# A nanobody against a Halogranum AsnC/Lrp domain

The target was an AsnC/Lrp ligand binding domain-containing transcription regulator from Halogranum, possibly just one domain of the full protein.

Target sequence: MVHAYVMVAAESGESPAVLSTISEFENVTESHIVAGEWDLIVEVDADRIYEVLKLVSSNVGTVEGVEATRTYIALE

The binder was a 120-residue nanobody.

Starting sequence: QVQLQESGGGLVQAGGSLRLSCAASGRASHNLTFAWFRQTPGKEREFVAAIGASKHSILYADSVKGRLTISRGNAKNTVSLQMNVLKPDDTAVYYCAAARGLKGDEFDYWGQGTQVTVSS

Folding the sequences together gives this model.
């Protein structure tokens, strides 16, 4: 089991739309708009690191309004 | 077939920096997903960081957040791991790993490893 935190930077004004889209993706367990350096935090559960790689490259990274992401894998 | 060669390991004082490199060679060595793992004797291999073909495919173990940066070389099949503010706990053999695309379940190709030793 892999737990991941995907930090997302969104274009100005796009965070609510990005949140709505990302919250529907498979493996996404939580998503929240946050204050600070990043605009959203997305929590992901997966069986393998490859699933997280696929999610961020093919799903989250292709959402209109997503400018940047950074993913952190919780090891245990 | 892809072959991986790590370089850049060595001995460094705590708080110091090192830059590891991994070069891929062989047939069809473009479009690789790269990762770094590390291992201390008697323990399982630990994920450190990964980088895929997409600009969004950058992953880090939470334990190295803010200290290590993975990056890809231009057009070349190379990956680097910049390691800053090193701690004794970072002492390990660091392995470069790669997979072709994102279709597989695991990394198929592994380097021989490079030793990083961080002294107090």
């Amino acid at each position: 089991m892999v737990h991941a935190y995907v930090m997302v930077a969104a274009e100005s004004g796009e965070s609510p739309a990005v949140l709505s889209t990302i919250s529907e993706f498979e493996n996404v367990t939580e998503s929240h708009i946050v204050a600070g350096e990043w605009d959203l935090i997305v929590e992901v559960d997966a069986d393998r690191i490859y699933e997280v790689l696929k999610l961020v490259s093919s799903n989250v990274g292709t959402v209109e309004g997503v400018e940047a992401t950074r993913t952190y894998i919780a090891l245990e | 077939q892809v072959q991986l060669q790590e370089s850049g390991g060595g001995l460094v004082q705590a708080g110091g920096s090192l830059r590891l490199s991994c070069a891929a060679s062989g047939r069809a060595s473009h479009n690789l997903t790269f990762a770094w793992f590390r291992q201390t004797p008697g323990k399982e291999r630990e994920f450190v960081a990964a980088i895929g073909a997409s600009k969004h495919s950058i992953l880090y173990a939470d334990s190295v957040k803010g200290r290590l940066t993975i990056s890809r070389g231009n057009a070349k099949n190379t990956v680097s791991l910049q390691m800053n503010v090193l701690k004794p706990d970072d002492t390990a053999v660091y392995y470069c790993a790669a997979a072709r695309g994102l279709k597989g379940d695991e990394f198929d190709y592994w380097g021989q490893g490079t030793q990083v030793t961080v002294s107090s």

The site spanned a helical stretch of the target, from I49 to G61, and a strand from E67 to A74. The nanobody's CDR2 and nearby framework ran along the strand, while CDR3 lay against the helix and the target's R48. Numbering is sequential along each chain, with no antibody scheme.

Nothing here was made or tested in a lab: all structures and binding effects are predictions. A script chose the edits, applying each set to the best design so far, the incumbent.

## CDR2 and its surroundings

According to the prediction, L59Y+E106S+F107L made the binder far worse at holding the target. The binder's L59 had nestled among the target's V52, L53, T71 and I73, while E106 and F107 met the target's Y50. The variant had no reliable pose, and the loss could not be assigned to one edit.

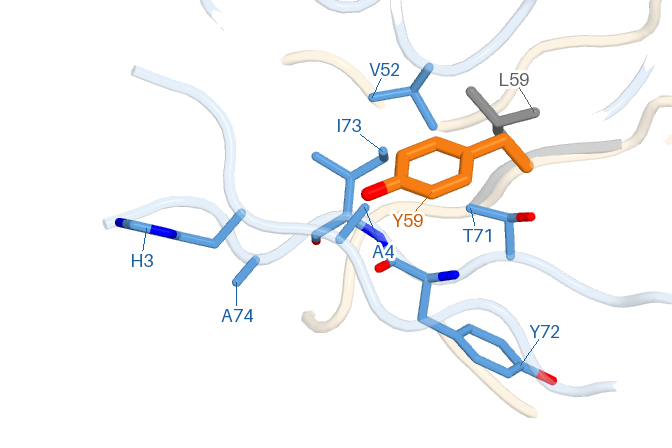
L59Y overlaid on the earlier pose, with the old side chain gray, the new one orange, and target residues including V52, T71 and I73 blue. Only one of the repeated predictions is pictured each time, with dashes for its possible hydrogen bonds; the text counts only contacts that most of the models share.

S54D+I58Y+G104R rendered the binder far less potent in the model. The binder's S54 had rested on the target's S57, I58 had lain against its R70, and G104 had grazed its Y50. With no dependable pose afterwards, the cause stayed unclear.

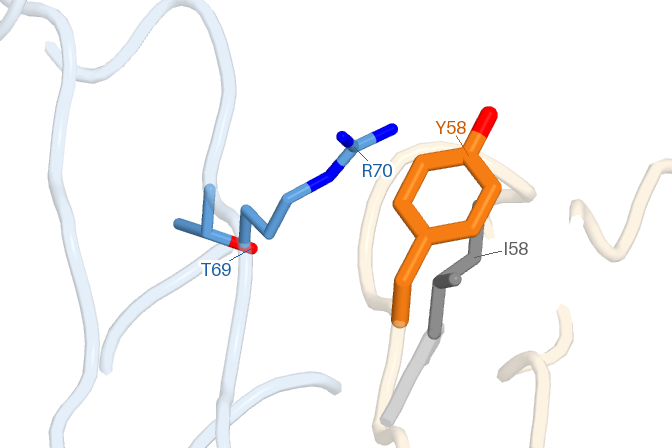
I58Y beside the target's T69 and R70.

Upon G52D+H56R+S57D, the complex was predicted to form more readily, and this design became the incumbent. The binder's G52 had made no steady contact, whereas D52 hydrogen-bonded to the target's S57. H56 had leaned on the target's G61, A68 and T69; R56 reached the backbone of G61, V66 and E67 and paired its own backbone with T69.

The binder's position 57, formerly only brushing the target, now sat against V56 and hydrogen-bonded to T69. Aspartates accept hydrogen bonds from hydroxyls and arginine donates them to carbonyls, which probably suited this polar patch, though no single edit could claim the gain.

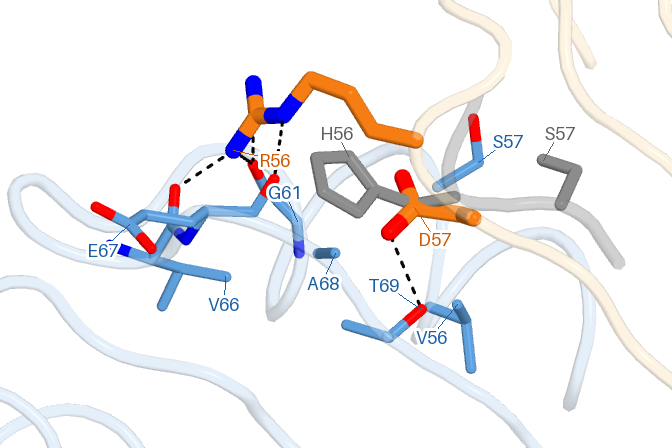
H56R and S57D among target residues including V56, G61, V66, E67 and T69.

## CDR3 at the helix

When L102I was applied, modelled contact with the target weakened sharply. The binder's L102 had fitted against the target's Y50 and L53, but the isoleucine variant could not be placed with confidence. Isoleucine is just as hydrophobic but branches nearer the backbone, so shape probably mattered.

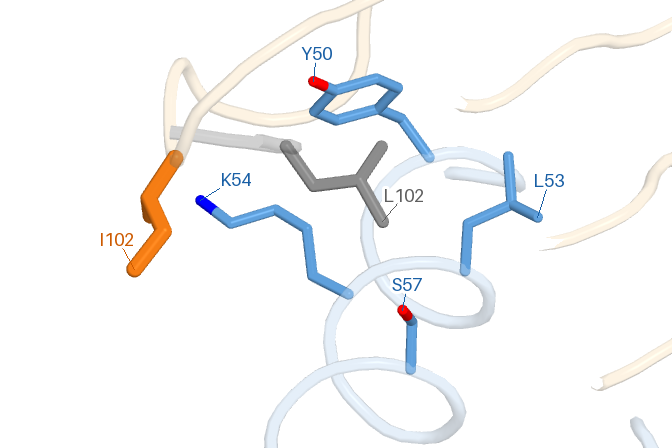
L102I overlaid on the earlier pose, near the target's Y50, L53 and K54.

The D105F variant was expected to lose much of its affinity. The binder's D105 had a backbone hydrogen bond with the target's R48, and had formed a salt bridge with it in the starting design. No credible pose remained, perhaps because a neutral ring could not complement that positive charge.

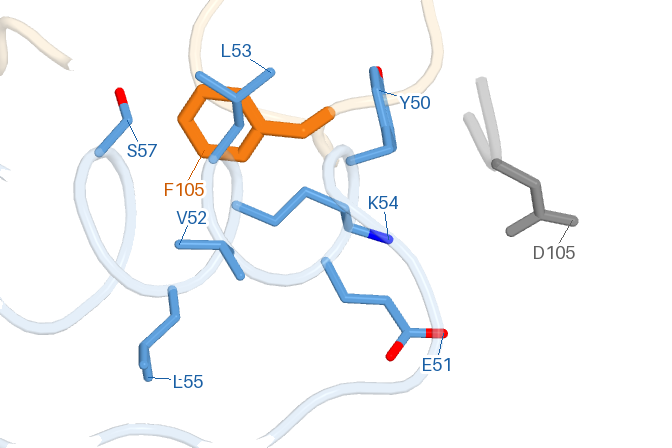
D105F overlaid on the earlier pose, near target residues including Y50 and K54.

By the prediction, F107L alone left the binder far worse at holding on. F107 had pressed against the target's Y50 and L53, and without it the pose became uncertain. Leucine may have been too small to replace a broad aromatic face.

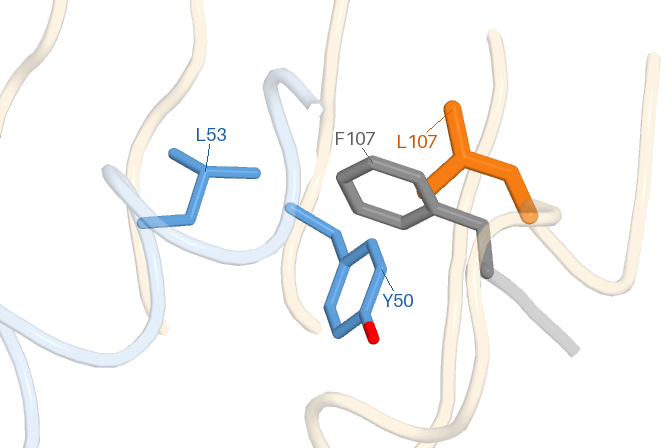
F107L beside the target's Y50 and L53.

## Across both loops

D52L+D57T+L59D appeared to render the modelled binder far less potent, with no trustworthy pose. The edits replaced the aspartates bonded to the target's S57 and T69, and put a charge where leucine had met its V52, L53 and T71. Burying a carboxylate is usually costly, but any of the three could have been responsible.

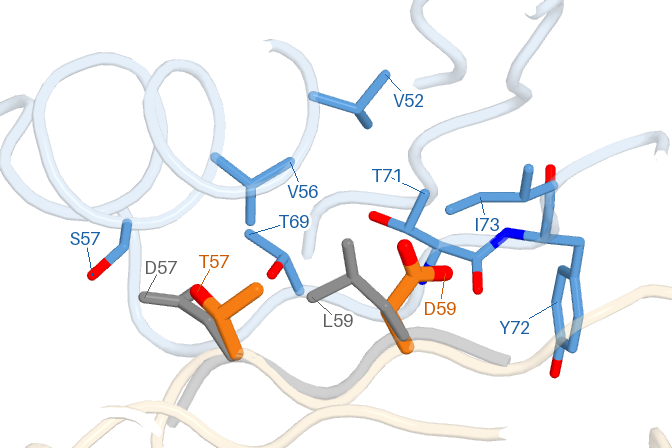
L59D and D57T overlaid on the earlier pose, near target residues including V52, V56, T69 and T71.

Upon D105N, the predicted complex formed far less readily and its geometry was unresolved. Asparagine keeps nearly the shape of aspartate and could in principle keep the backbone bond to the target's R48. That pointed toward the negative charge as the missing ingredient.

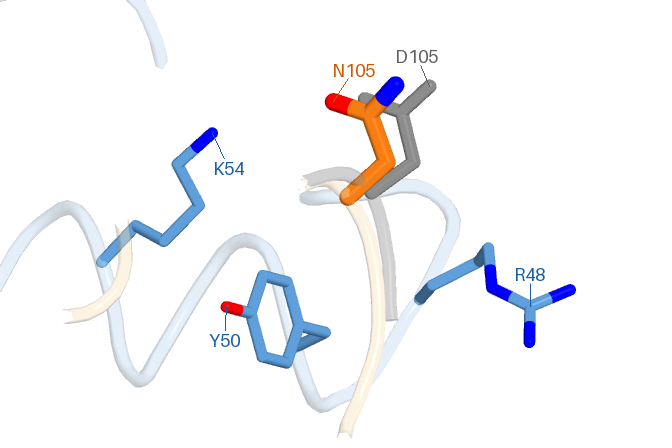
D105N near the target's R48, Y50 and K54.

With I58P+L102R+F107V applied, computed contact weakened greatly, leaving no firm pose. The binder's I58 had paired its backbone with the target's T69 and T71, and proline lacks the amide hydrogen for such pairing. The other edits replaced two hydrophobic partners of the target's Y50 and L53, so there were several plausible causes.

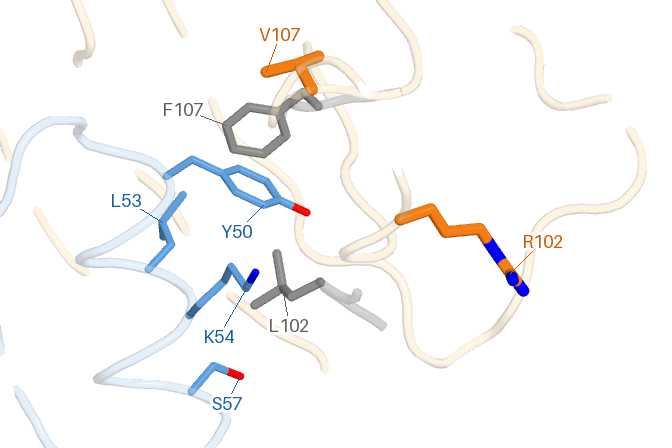
L102R and F107V overlaid on the earlier pose, near the target's Y50, L53 and K54.

The D105G variant was predicted to suffer a large loss of affinity and had no settled pose. Glycine removed the carboxylate near the target's R48 without adding bulk, so crowding seemed an unlikely common explanation at this position.

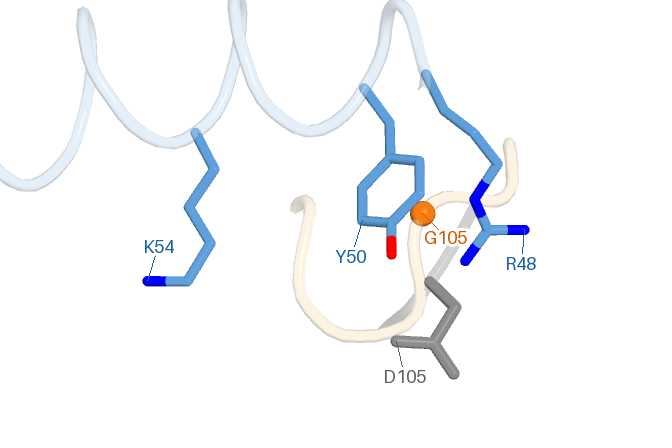
D105G near the target's R48, Y50 and K54.

According to the model, G104L+E106S+F107L made the binder much worse at gripping the target, with its placement in doubt. The binder's G104 had made a backbone hydrogen bond with the target's K54, and E106 had only skimmed its Y50. Since F107L had been very damaging alone, this said little about the other two edits.

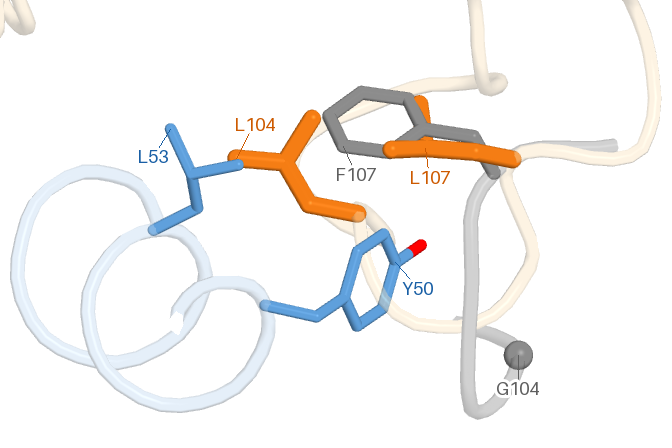
G104L and F107L overlaid on the earlier pose, beside the target's Y50 and L53.

D57L+A99W+D105L rendered the binder far less potent by prediction, and no convincing pose emerged. It removed the aspartates facing the target's T69 and R48, and put tryptophan where alanine had just reached its Y50. Losing D105 might have been enough, leaving the tryptophan's effect unknown.

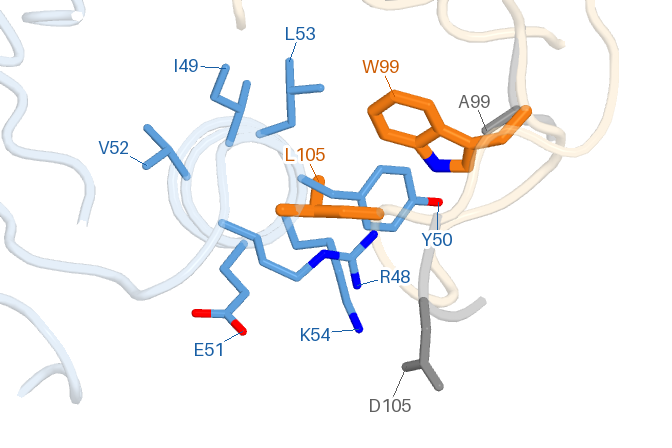
D105L and A99W overlaid on the earlier pose, near target residues including R48, I49 and Y50.

## The strand edge and the Y50 face

Upon I58E, the modelled complex formed more readily, giving a new incumbent. The binder's I58 had merely lain against the target's R70. E58 formed a salt bridge with it and kept the backbone pairing with T69 and T71, so the gain probably came from adding charge complementarity to an intact strand contact. The binder's D52 also settled against the target's S57.

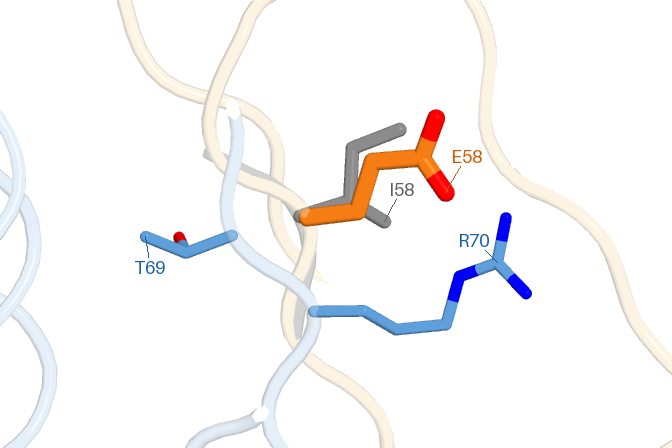
I58E beside the target's T69 and R70.

When D105G was applied to this incumbent, predicted contact again weakened sharply, with no reliable pose. The new salt bridge in CDR2 apparently could not make up for losing the aspartate near the target's R48.

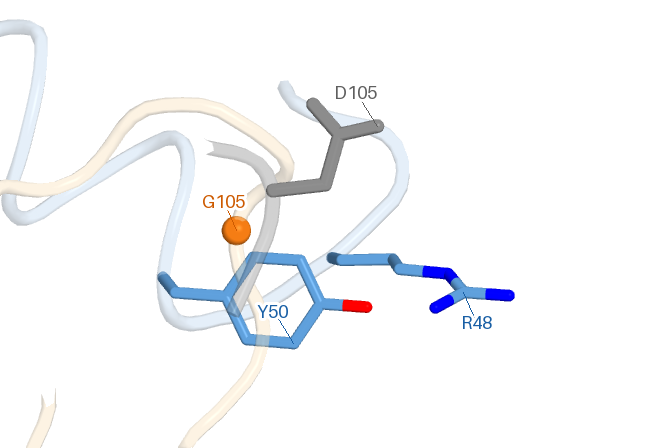
D105G near the target's R48 and Y50.

The F107Q variant was expected to lose a great deal of affinity, and could not be confidently positioned. A polar amide replaced the ring that had covered the target's Y50 and L53. Together with the leucine result, this suggested a need for a large aromatic side chain.

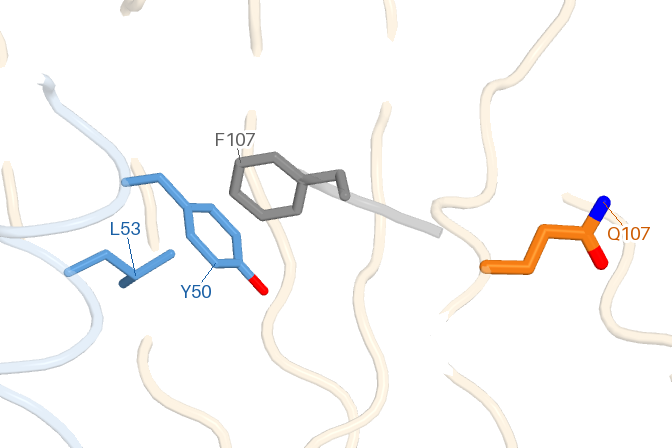
F107Q overlaid on the earlier pose, beside the target's Y50 and L53.

In the prediction, D57F made the binder worse at holding the target, though it still had a pose. The ring spread over the target's V56, G61, A68 and T69 but gave up the aspartate's hydrogen bond to T69. The binder's R56 gained a bond to the target's E67 backbone, while D52 lost hold of the target's S57 and L59 of its V56. The extra packing apparently did not repay those losses.

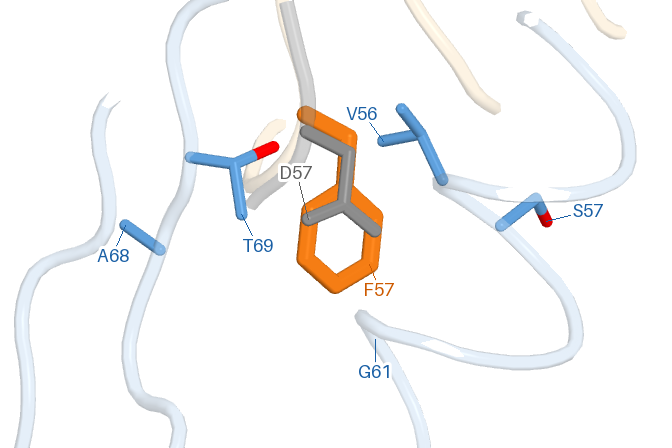
D57F among the target's V56, S57, G61, A68 and T69.

G104Y rendered the modelled binder far less potent and left its pose undetermined. The binder's G104 had lightly touched the target's Y50 and K54. Tyrosine may have lacked room there, or the loop may have needed glycine's flexibility.

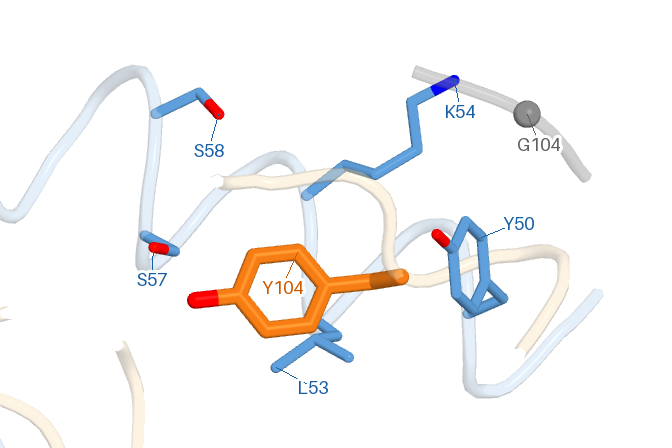
G104Y overlaid on the earlier pose, near target residues including Y50, L53 and K54.

Upon A99V, the complex was predicted to form more readily, and the edit was kept. Alanine had been at the fringe of the target's Y50, whereas valine sat against it, and the binder's K103 gained a backbone hydrogen bond with that tyrosine. Two extra methyl groups probably filled a small gap.

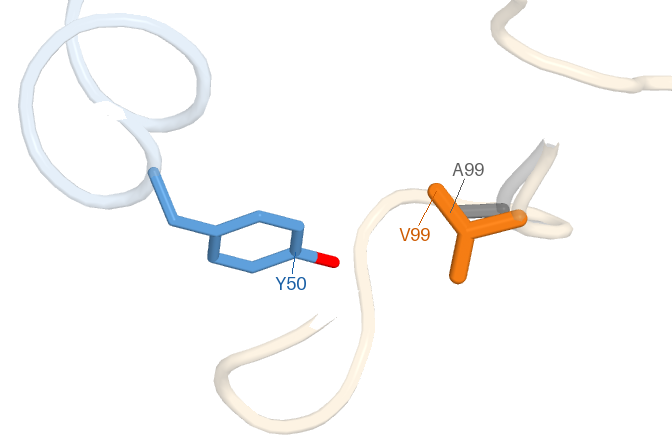
A99V beside the target's Y50.

## What the target wants

The best design carried G52D+H56R+S57D+I58E+A99V. It was predicted to bind far better than the start, with a confidently modelled interface.

Final sequence: QVQLQESGGGLVQAGGSLRLSCAASGRASHNLTFAWFRQTPGKEREFVAAIDASKRDELYADSVKGRLTISRGNAKNTVSLQMNVLKPDDTAVYYCAAVRGLKGDEFDYWGQGTQVTVSS

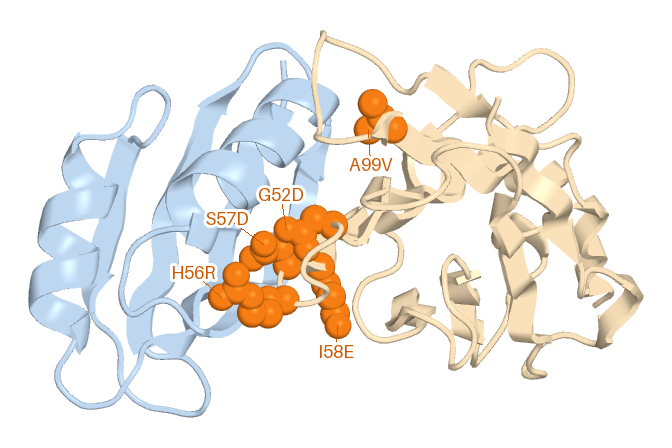
The final complex, target pale blue and binder pale orange, with side chains that differ from the start as orange spheres.

Along the target's strand, the predictions favored backbone pairing supported by polar side chains. The binder's R56, E58, Y60 and D62 paired with the target's T69, T71 and I73, and E58 matched the charge of its R70. The binder's D52 and D57 bonded to the target's S57 and T69, although D52 and R56 were only ever introduced together with D57. Nearby, the binder's L59 provided a hydrophobic contact with the target's V52, L53, V56 and T71.

At the helix, the predictions favored closely fitted hydrophobic groups around the target's Y50 and L53: valine at binder position 99, leucine at 102 and phenylalanine at 107. They also favored glycine at 104 and aspartate at 105, opposite the target's R48.

They argued against neutralizing the binder's D105, giving up the ring at 107, or putting a bulky aromatic at 57 or 104. Even conservative-looking edits such as L102I and D105N carried large predicted costs.